# A helical minibinder against MJ1642

MJ1642 is an uncharacterized protein from the archaeon Methanocaldococcus jannaschii.

Target sequence: MEELGRNVDVSIFRILRFMNLRKYIGIDNEMLMYYFGKELSKNLNFKNFKELSNFYKEYKLGRIEMVSENPIKIRIYDCISCSGLPDVGKPLCHFEAGFLAGYIENVFNKKCYIIETHCWGLGNKFCQFEVRLVDNKKSENCFASSGDCNGYFGKNRTKKL

The site is mostly helical and rich in hydrophobic side chains. It runs from the target's Ile25 and Ile27, across Leu32, Phe36 and Leu40, to Phe55 and Tyr59. Its polar residues include Arg14, Arg17, Glu39 and Asn43.

Starting binder sequence: MDNYSKEQQLIIKLLVAMFKLLFMKVSPKGDEKYIEKFKKEAEEEMKKVESNPNISKEIIDLLKDIFDFVMNIQ

The two are predicted to dock like this:
């Protein structure tokens, strides 16, 4: 099959973002991309960051770097989800957030929450994530639980809930 | 996942399985082991969705169209 202009891998991720599943099924595409990323990385079960970085290179998902280990901060250049997109006032890299969360949870054997702090969708020229491990003994509040709805979308931490 | 209904959770599981399969099929380095694993997963989840009386025929038909497309990618 011939290429459709851009790499097929890019088209897949971006098409999934634009599906209107909320209208028909009540499912947020952002959360779906997060779950997809998380389940994929958990199945691939990378042993260390070098394996994750090699996977990113081989599958052309971007160029990934660990910029801080405490607190955990991970940066992606040329991100497949958002590179070249305009500033739309919000983070866009939901697959990547899930993918990184799954990797971190496997490696540390702990739950985490993750937020995207930099994104092309926020006006930046790279994507960056902060990841916090959850202490299972303390995890009664929303930040400490799964990271599925509250920990991922960081800036949407509700004042009233 | 806890914020979604039981039916929505089934649909999410199916979509995730199909997306994982699609990812592996179209990737240059797609691993046959994962393709077969995710194919089986998608088939099992599709059956659960198709047999659920609380999921509308319109939604099942949409999901089946996507499922058939993903399954037939070479």
């Amino acid at each position: 099959m011939e290429e459709l202009g851009r790499n097929v891998d890019v088209s897949i991720f971006r098409i999934l973002r634009f599906m209107n599943l909320r209208k028909y099924i009540g499912i947020d595409n952002e959360m779906l991309m997060y779950y997809f990323g998380k389940e994929l990385s958990k199945n691939l079960n990378f042993k260390n960051f070098k394996e994750l970085s090699n996977f990113y290179k081989e599958y052309k998902l971007g160029r990934i770097e660990m910029v801080s280990e405490n607190p955990i901060k991970i940066r992606i250049y040329d991100c497949i989800s958002c590179s070249g997109l305009p500033d739309v006032g919000k983070p866009l890299c939901h697959f990547e957030a899930g993918f990184l969360a799954g990797y971190i949870e496997n490696v540390f054997n702990k739950k985490c929450y993750i937020i995207e702090t930099h994104c092309w969708g926020l006006g930046n020229k790279f994507c960056q994530f902060e990841v916090r491990l959850v202490d299972n003994k303390k995890s009664e509040n929303c930040f400490a639980s799964s990271g599925d709805c509250n920990g991922y979308f960081g800036k949407n931490r509700t004042k009233k809930l | 996942m806890d914020n979604y209904s039981k039916e929505q959770q089934l649909i999410i599981k199916l979509l995730v399985a199909m997306f994982k399969l699609l990812f592996m099929k179209v990737s240059p380095k797609g691993d046959e082991k994962y393709i077969e694993k995710f194919k089986k997963e998608a088939e099992e989840e599709m059956k659960k969705v198709e047999s659920n009386p609380n999921i509308s025929k319109e939604i099942i038909d949409l999901l089946k169209d996507i499922f058939d497309f993903v399954m037939n990618i070479q």

The binder has 74 residues in three helices, with helix 1 supplying most of the starting contacts. Each step alters the template, meaning the best design so far, and is compared with it. The structures are predictions, and every binding outcome is inferred from them without any measurement.

## Helix 1 and its neighbouring helices

Step 1 puts tryptophan in place of Lys20, and the design is predicted to bind far worse. The lysine, on helix 1, lies against the target's Phe36, Glu39 and Leu40 and hydrogen-bonds to Asn43. With tryptophan, the binder cannot be placed reliably. A rigid double ring probably fits poorly where a slender chain with a polar tip serves both kinds of neighbour.

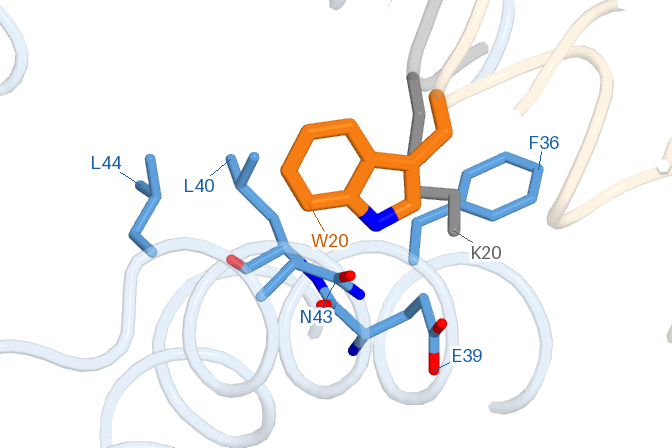
Tryptophan (new, orange) in place of Lys20 (old, gray), with the target's Phe36, Glu39, Leu40 and Asn43 in blue. These views use one predicted model apiece and draw its polar contacts as dashes; the description keeps to bonds found in a majority of the models.

In step 2, methionine in place of Ile12 and phenylalanine in place of Ile66 are together predicted to be beneficial. Methionine keeps isoleucine's contacts with the target's Ile27 and Tyr35. On helix 3, Ile66 only grazes the target's Met19, and phenylalanine finds no consistent partner. Elsewhere, binder Tyr4 gains a hydrogen bond to target Asp28, and binder Phe19 reaches target Met33. The benefit may be indirect and cannot be assigned to either change. Both enter the template.

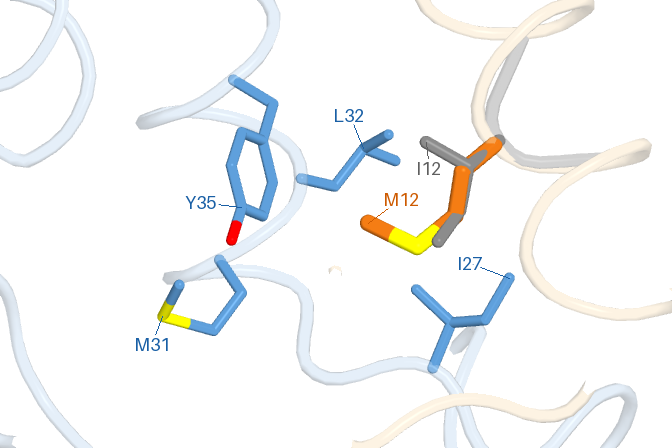
Methionine in place of Ile12, beside the target's Ile27, Met31, Leu32 and Tyr35.

Step 3 combines valine in place of Gly30 with asparagine in place of Phe38, and is predicted to be strongly deleterious. Position 30 stays at the edge of the target's Tyr59. On helix 2, Phe38 covers the target's Leu40 and Asn43, contacts that the small, polar asparagine loses, and the binder shifts. Losing the ring is a plausible cause, though the valine may contribute.

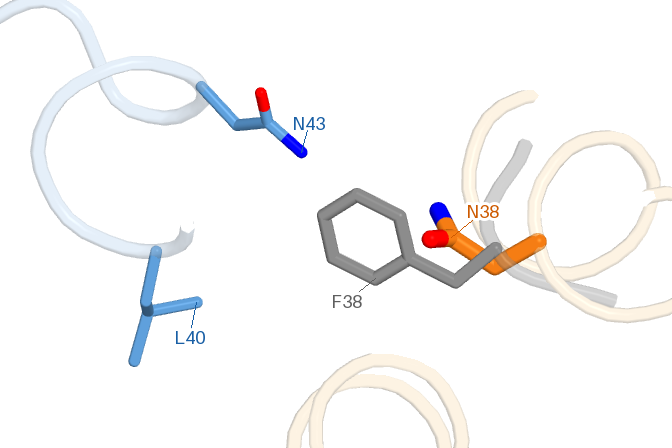
Asparagine in place of Phe38, with the target's Leu40 and Asn43.

## Helix 1 and the loop after it

With alanine in place of Lys29, the step 4 design is predicted to bind better. Either residue rests against the target's Glu58 and Tyr59 and bonds to Tyr59 through its own backbone, so the long, charged side chain appears unnecessary. Farther away, binder Leu15 gains contact with target Phe18, and binder Leu62 with target Leu21. The alanine is carried forward.

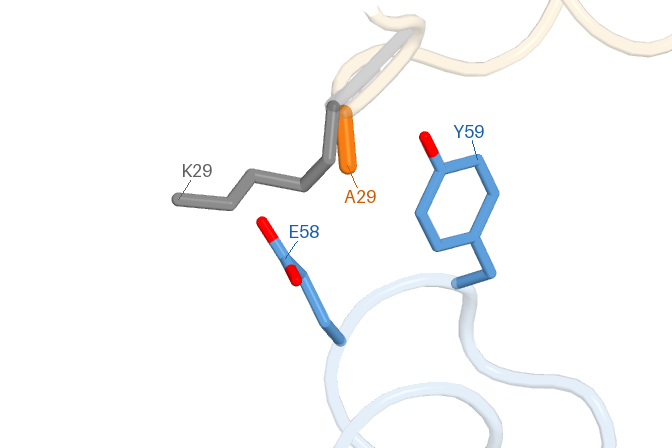
Alanine in place of Lys29 near the target's Glu58 and Tyr59, with the old binder overlaid on the new pose.

Step 5 brings glutamine in place of Lys20 and tyrosine in place of Phe69, a pair predicted to be neutral. Glutamine keeps lysine's partners and adds a hydrogen bond to the backbone of target Leu40, but gives up the positive charge. Tyrosine keeps the contact with target Ser11 and adds hydrogen bonds to it and to Asp9. The extra bonds bring no net gain, and the template stands.

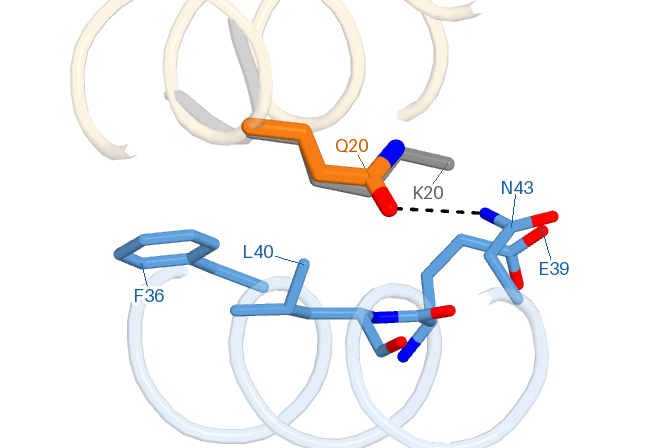
Glutamine in place of Lys20, among the target's Phe36, Glu39, Leu40 and Asn43.

Tyrosine in place of Gly30, in step 6, is predicted to be deleterious. Glycine hardly meets the target's Tyr59, while tyrosine reaches the target's Arg6. However, binder Ala29 loses target Glu58, and the contacts with target Phe18 and Leu21 disappear. The loop may need glycine's backbone freedom more than an added contact.

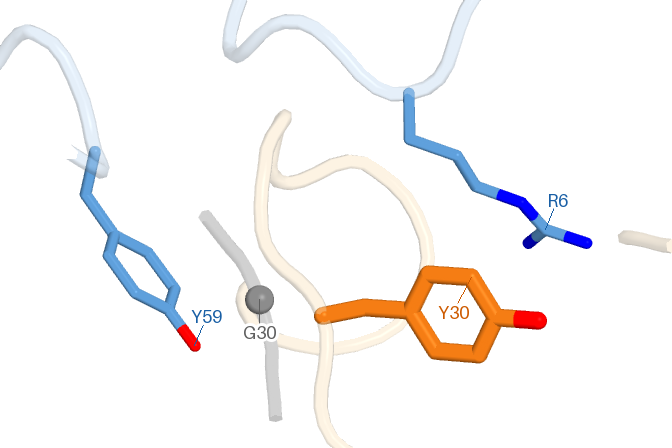
Tyrosine in place of Gly30, with the target's Arg6 and Tyr59.

## The start of helix 1 and the chain ends

Step 7 has threonine in place of Ile11 and leucine in place of Phe66, and is predicted to bind about as well as the template. Isoleucine touches the target's Ile25 and Ile27, the smaller threonine only Ile27. Position 66 goes from brushing target Ile15 to having no lasting contact. The smaller pair seems tolerated but is not kept.

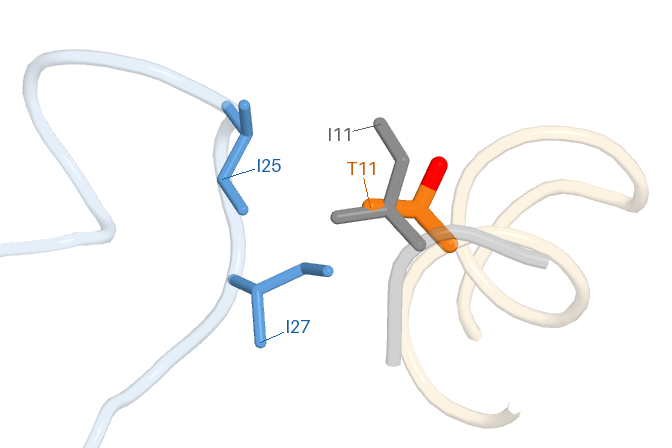
Threonine in place of Ile11, next to the target's Ile25 and Ile27.

In step 8, isoleucine in place of Gln8 and tyrosine in place of Ile11 are predicted to be slightly deleterious. Glutamine hydrogen-bonds to the backbone of target Ile25, which a hydrocarbon side chain cannot do. Tyrosine holds target Ile25 but loses Ile27, and binder Tyr4 also lets go of target Ile27 and Asp28. Either the missing bond or the larger ring could explain the small cost.

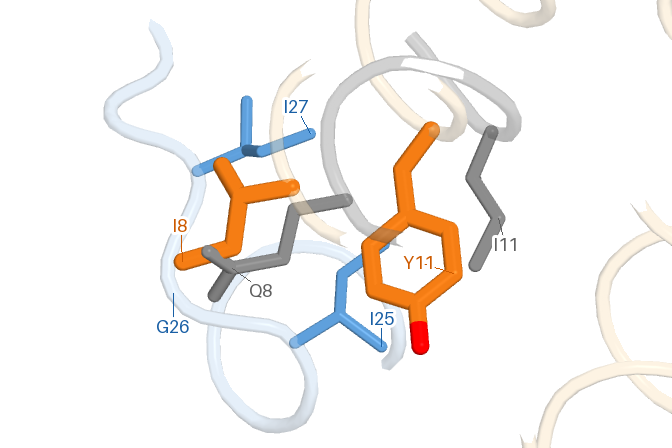
Isoleucine in place of Gln8 and tyrosine in place of Ile11, by the target's Ile25, Gly26 and Ile27.

Step 9 puts leucine in place of Met1 and arginine in place of Tyr4, giving a design predicted to bind much worse. Methionine lies on the target's Tyr35 and Phe143, whereas leucine has no stable partner. Tyrosine contacts the target's Ile27, Met31 and Phe143 and bonds to the Asp28 backbone. Arginine instead sits near the target's Arg22, and the binder moves. Lost packing and charge repulsion may both matter.

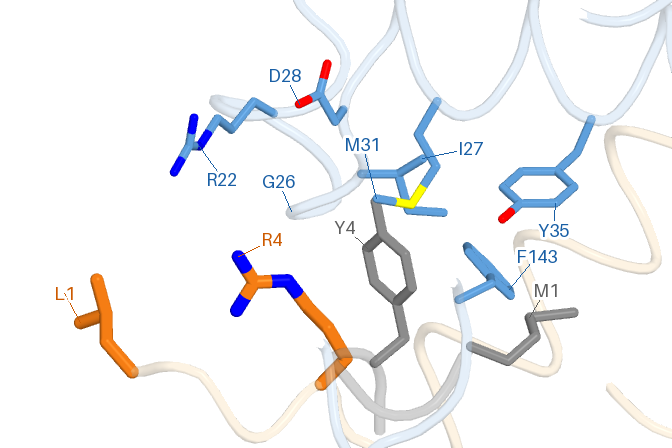
Leucine in place of Met1 and arginine in place of Tyr4, with the target's Arg22, Ile27, Asp28, Met31, Tyr35 and Phe143.

Histidine in place of Gln74, in step 10, is predicted to be neutral. Neither residue engages the target consistently from the binder's C terminus, which probably explains the indifference. The template keeps glutamine.

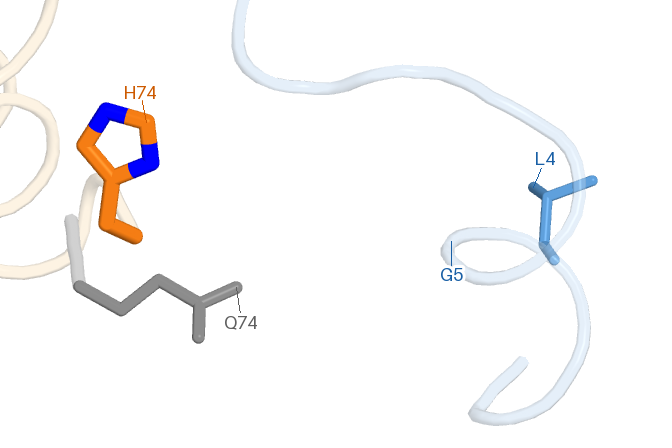
Histidine in place of Gln74, with the target's Leu4 and Gly5.

## The middle of helix 1 and the face of helix 3

Step 11 pairs phenylalanine in place of Val16 with tryptophan in place of Phe19, and is predicted to be strongly deleterious. Position 16 still meets the target's Tyr35, Phe36 and Glu39. Position 19 keeps target Phe36 but trades Phe18, Leu32 and Met33 for Ile12, Phe13, Leu40 and Phe95. The binder shifts, and its Lys20 loses target Phe36 and Glu39. The combined bulk probably displaces helix 1.

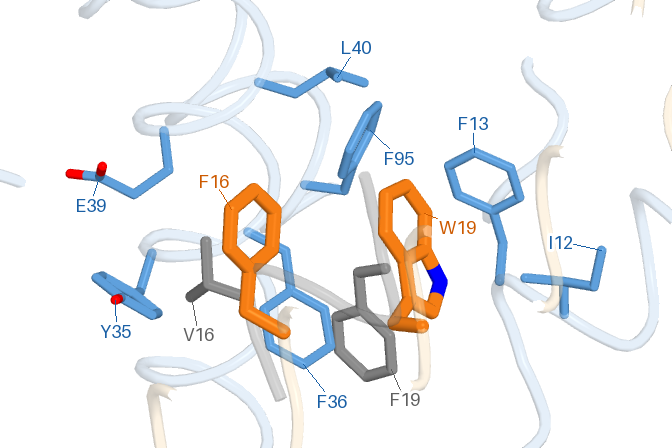
Phenylalanine in place of Val16 and tryptophan in place of Phe19, amid the target's Phe13, Tyr35, Phe36, Leu40 and Phe95.

With tryptophan in place of Leu62 and glutamine in place of Asp65, step 12 leaves predicted binding about the same. Leucine contacts the target's Arg17 and Leu21, while tryptophan spans Phe18, Leu21 and Ile25. Aspartate's salt bridge to target Arg14 gives way to a hydrogen bond to Arg17. Broader packing may offset the lost charge pair. Neither change is retained.

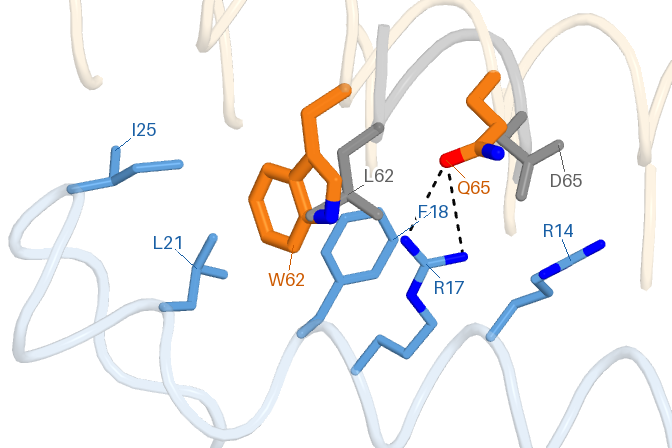
Tryptophan in place of Leu62 and glutamine in place of Asp65, facing the target's Arg14, Arg17, Phe18, Leu21 and Ile25.

Step 13 puts glutamine in place of Lys20 on its own, and the design is predicted to bind worse. The local contacts survive, again with an added bond to the backbone of target Leu40. Yet the binder moves, and its Leu15, Ile59 and Leu62 lose target Phe18, Ile25 and Leu21, respectively. Lysine's reach, or its charge near target Glu39, may matter. The comparison also suggests that binder Tyr69 compensates for glutamine in step 5.

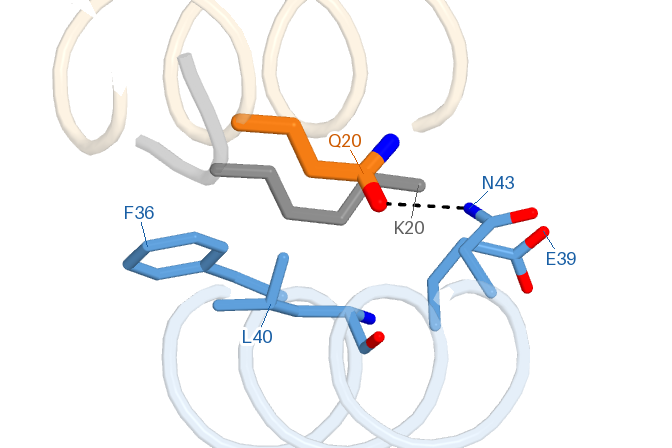
Glutamine in place of Lys20, with the target's Phe36, Glu39, Leu40 and Asn43.

In step 14, leucine in place of Phe19 and asparagine in place of Ser27 are predicted to be beneficial. Leucine keeps the target's Phe18, Leu32 and Phe36, dropping only Met33, and binder Met12 now reaches target Leu32. Asparagine rests on target Tyr59 as serine does, and adds a hydrogen bond to its backbone. An easier hydrophobic fit, a better anchored loop or both could be responsible. Both changes join the template.

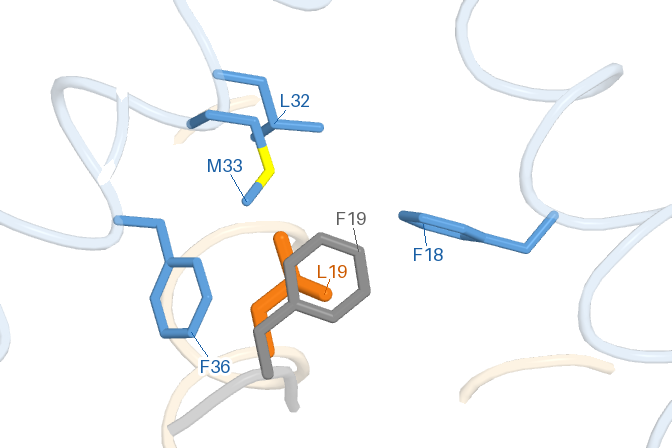
Leucine in place of Phe19, among the target's Phe18, Leu32, Met33 and Phe36.

Lysine in place of Glu58, in step 15, is predicted to be neutral. The binder's glutamate lies against target Tyr24 and hydrogen-bonds to it, whereas lysine only skims it. That interaction appears dispensable, though the template stays unchanged.

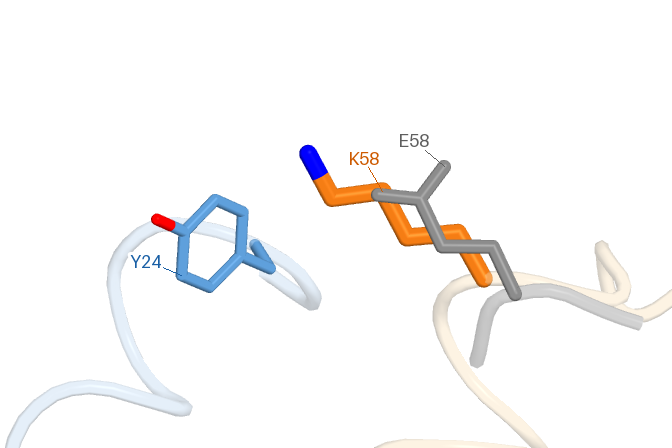
Lysine in place of the binder's Glu58, beside the target's Tyr24.

## The helices and their flanking loops

Step 16 introduces methionine in place of Asn3 and tryptophan in place of Val16, and the design is predicted to bind far worse. Asparagine has no regular partner, while valine sits against the target's Tyr35, Phe36 and Glu39. No dependable pose emerges for the variant. Crowding at position 16 would fit step 11 too, although neither step isolates it.

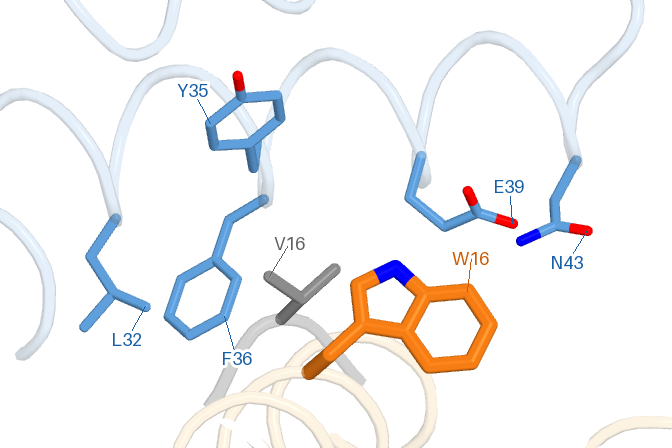
Tryptophan in place of Val16, with the target's Leu32, Tyr35, Phe36, Glu39 and Asn43.

In step 17, phenylalanine in place of Asn3 and histidine in place of Leu63 are predicted to make little difference. Position 3 gains contacts with the target's Met31 and Thr158, and position 63 moves from target Leu21 to Ile25. The binder shifts, and its Leu15 and Leu19 lose target Phe18. Gains and losses may cancel, and neither change is kept.

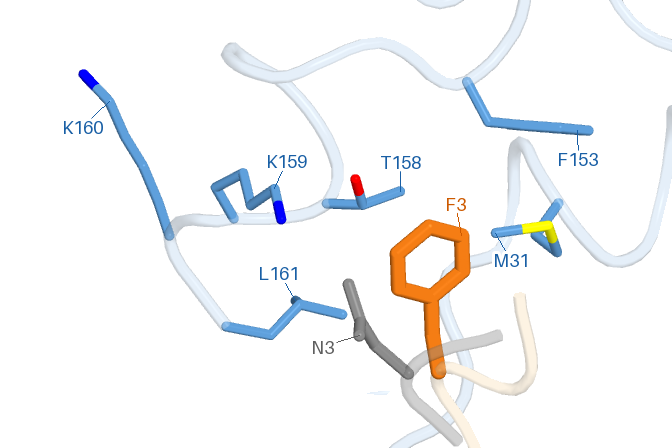
Phenylalanine in place of Asn3, with the target's Met31, Phe153 and Thr158.

Step 18 puts leucine in place of Gly30 and is predicted to be deleterious. Both residues only brush target Tyr59, but with leucine, binder Phe23 loses target Leu61 and binder Met24 loses target Tyr59. As with valine and tyrosine here, a side chain may distort a loop shape that glycine allows.

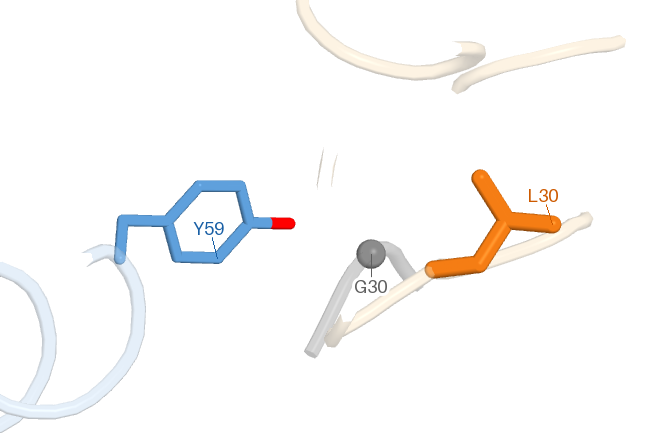
Leucine in place of Gly30, near the target's Tyr59.

## The whole interface

The best design is the template from step 14, which is predicted to bind far better than the start. It carries methionine in place of Ile12, leucine in place of Phe19, asparagine in place of Ser27, alanine in place of Lys29 and phenylalanine in place of Ile66.

Final binder sequence: MDNYSKEQQLIMKLLVAMLKLLFMKVNPAGDEKYIEKFKKEAEEEMKKVESNPNISKEIIDLLKDFFDFVMNIQ

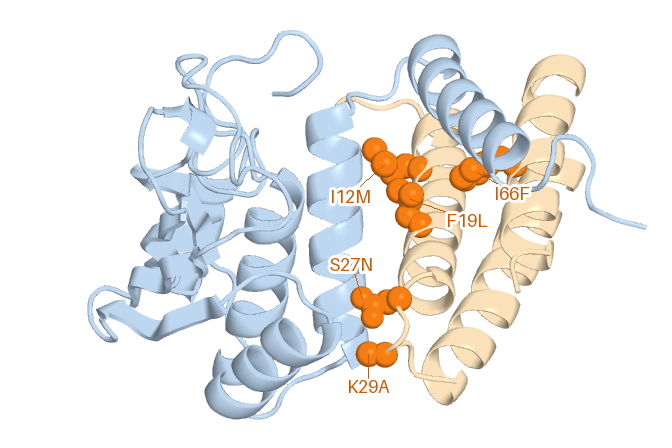
The final complex, with the target pale blue, the binder pale orange and the side chains that differ from the start as orange spheres.

The predictions favor moderately sized hydrophobic side chains along helix 1. The binder's Met12, Leu15, Val16 and Leu19 cover the target's Phe18, Ile27, Leu32, Tyr35 and Phe36. Beside them, lysine is preferred at binder position 20, and the rings of binder Phe23 and Phe38 meet target Leu40.

At either end of that helix, the favored design hydrogen-bonds to the target's backbone: binder Tyr4 and Gln8 to target Asp28 and Ile25, and binder Asn27 to target Tyr59. The binder's loop does best with alanine at 29 and glycine at 30. Helix 3 appears more tolerant, offering hydrophobic residues to the target's Phe18, Leu21 and Tyr24 and an aspartate to its Arg14 and Arg17.

The predictions disfavor tryptophan or glutamine alone at binder position 20, and bulky residues at 30. Paired changes also argue, less directly, against enlarging binder positions 16 and 19 or replacing the rings at 4 and 38 with charged or small polar side chains.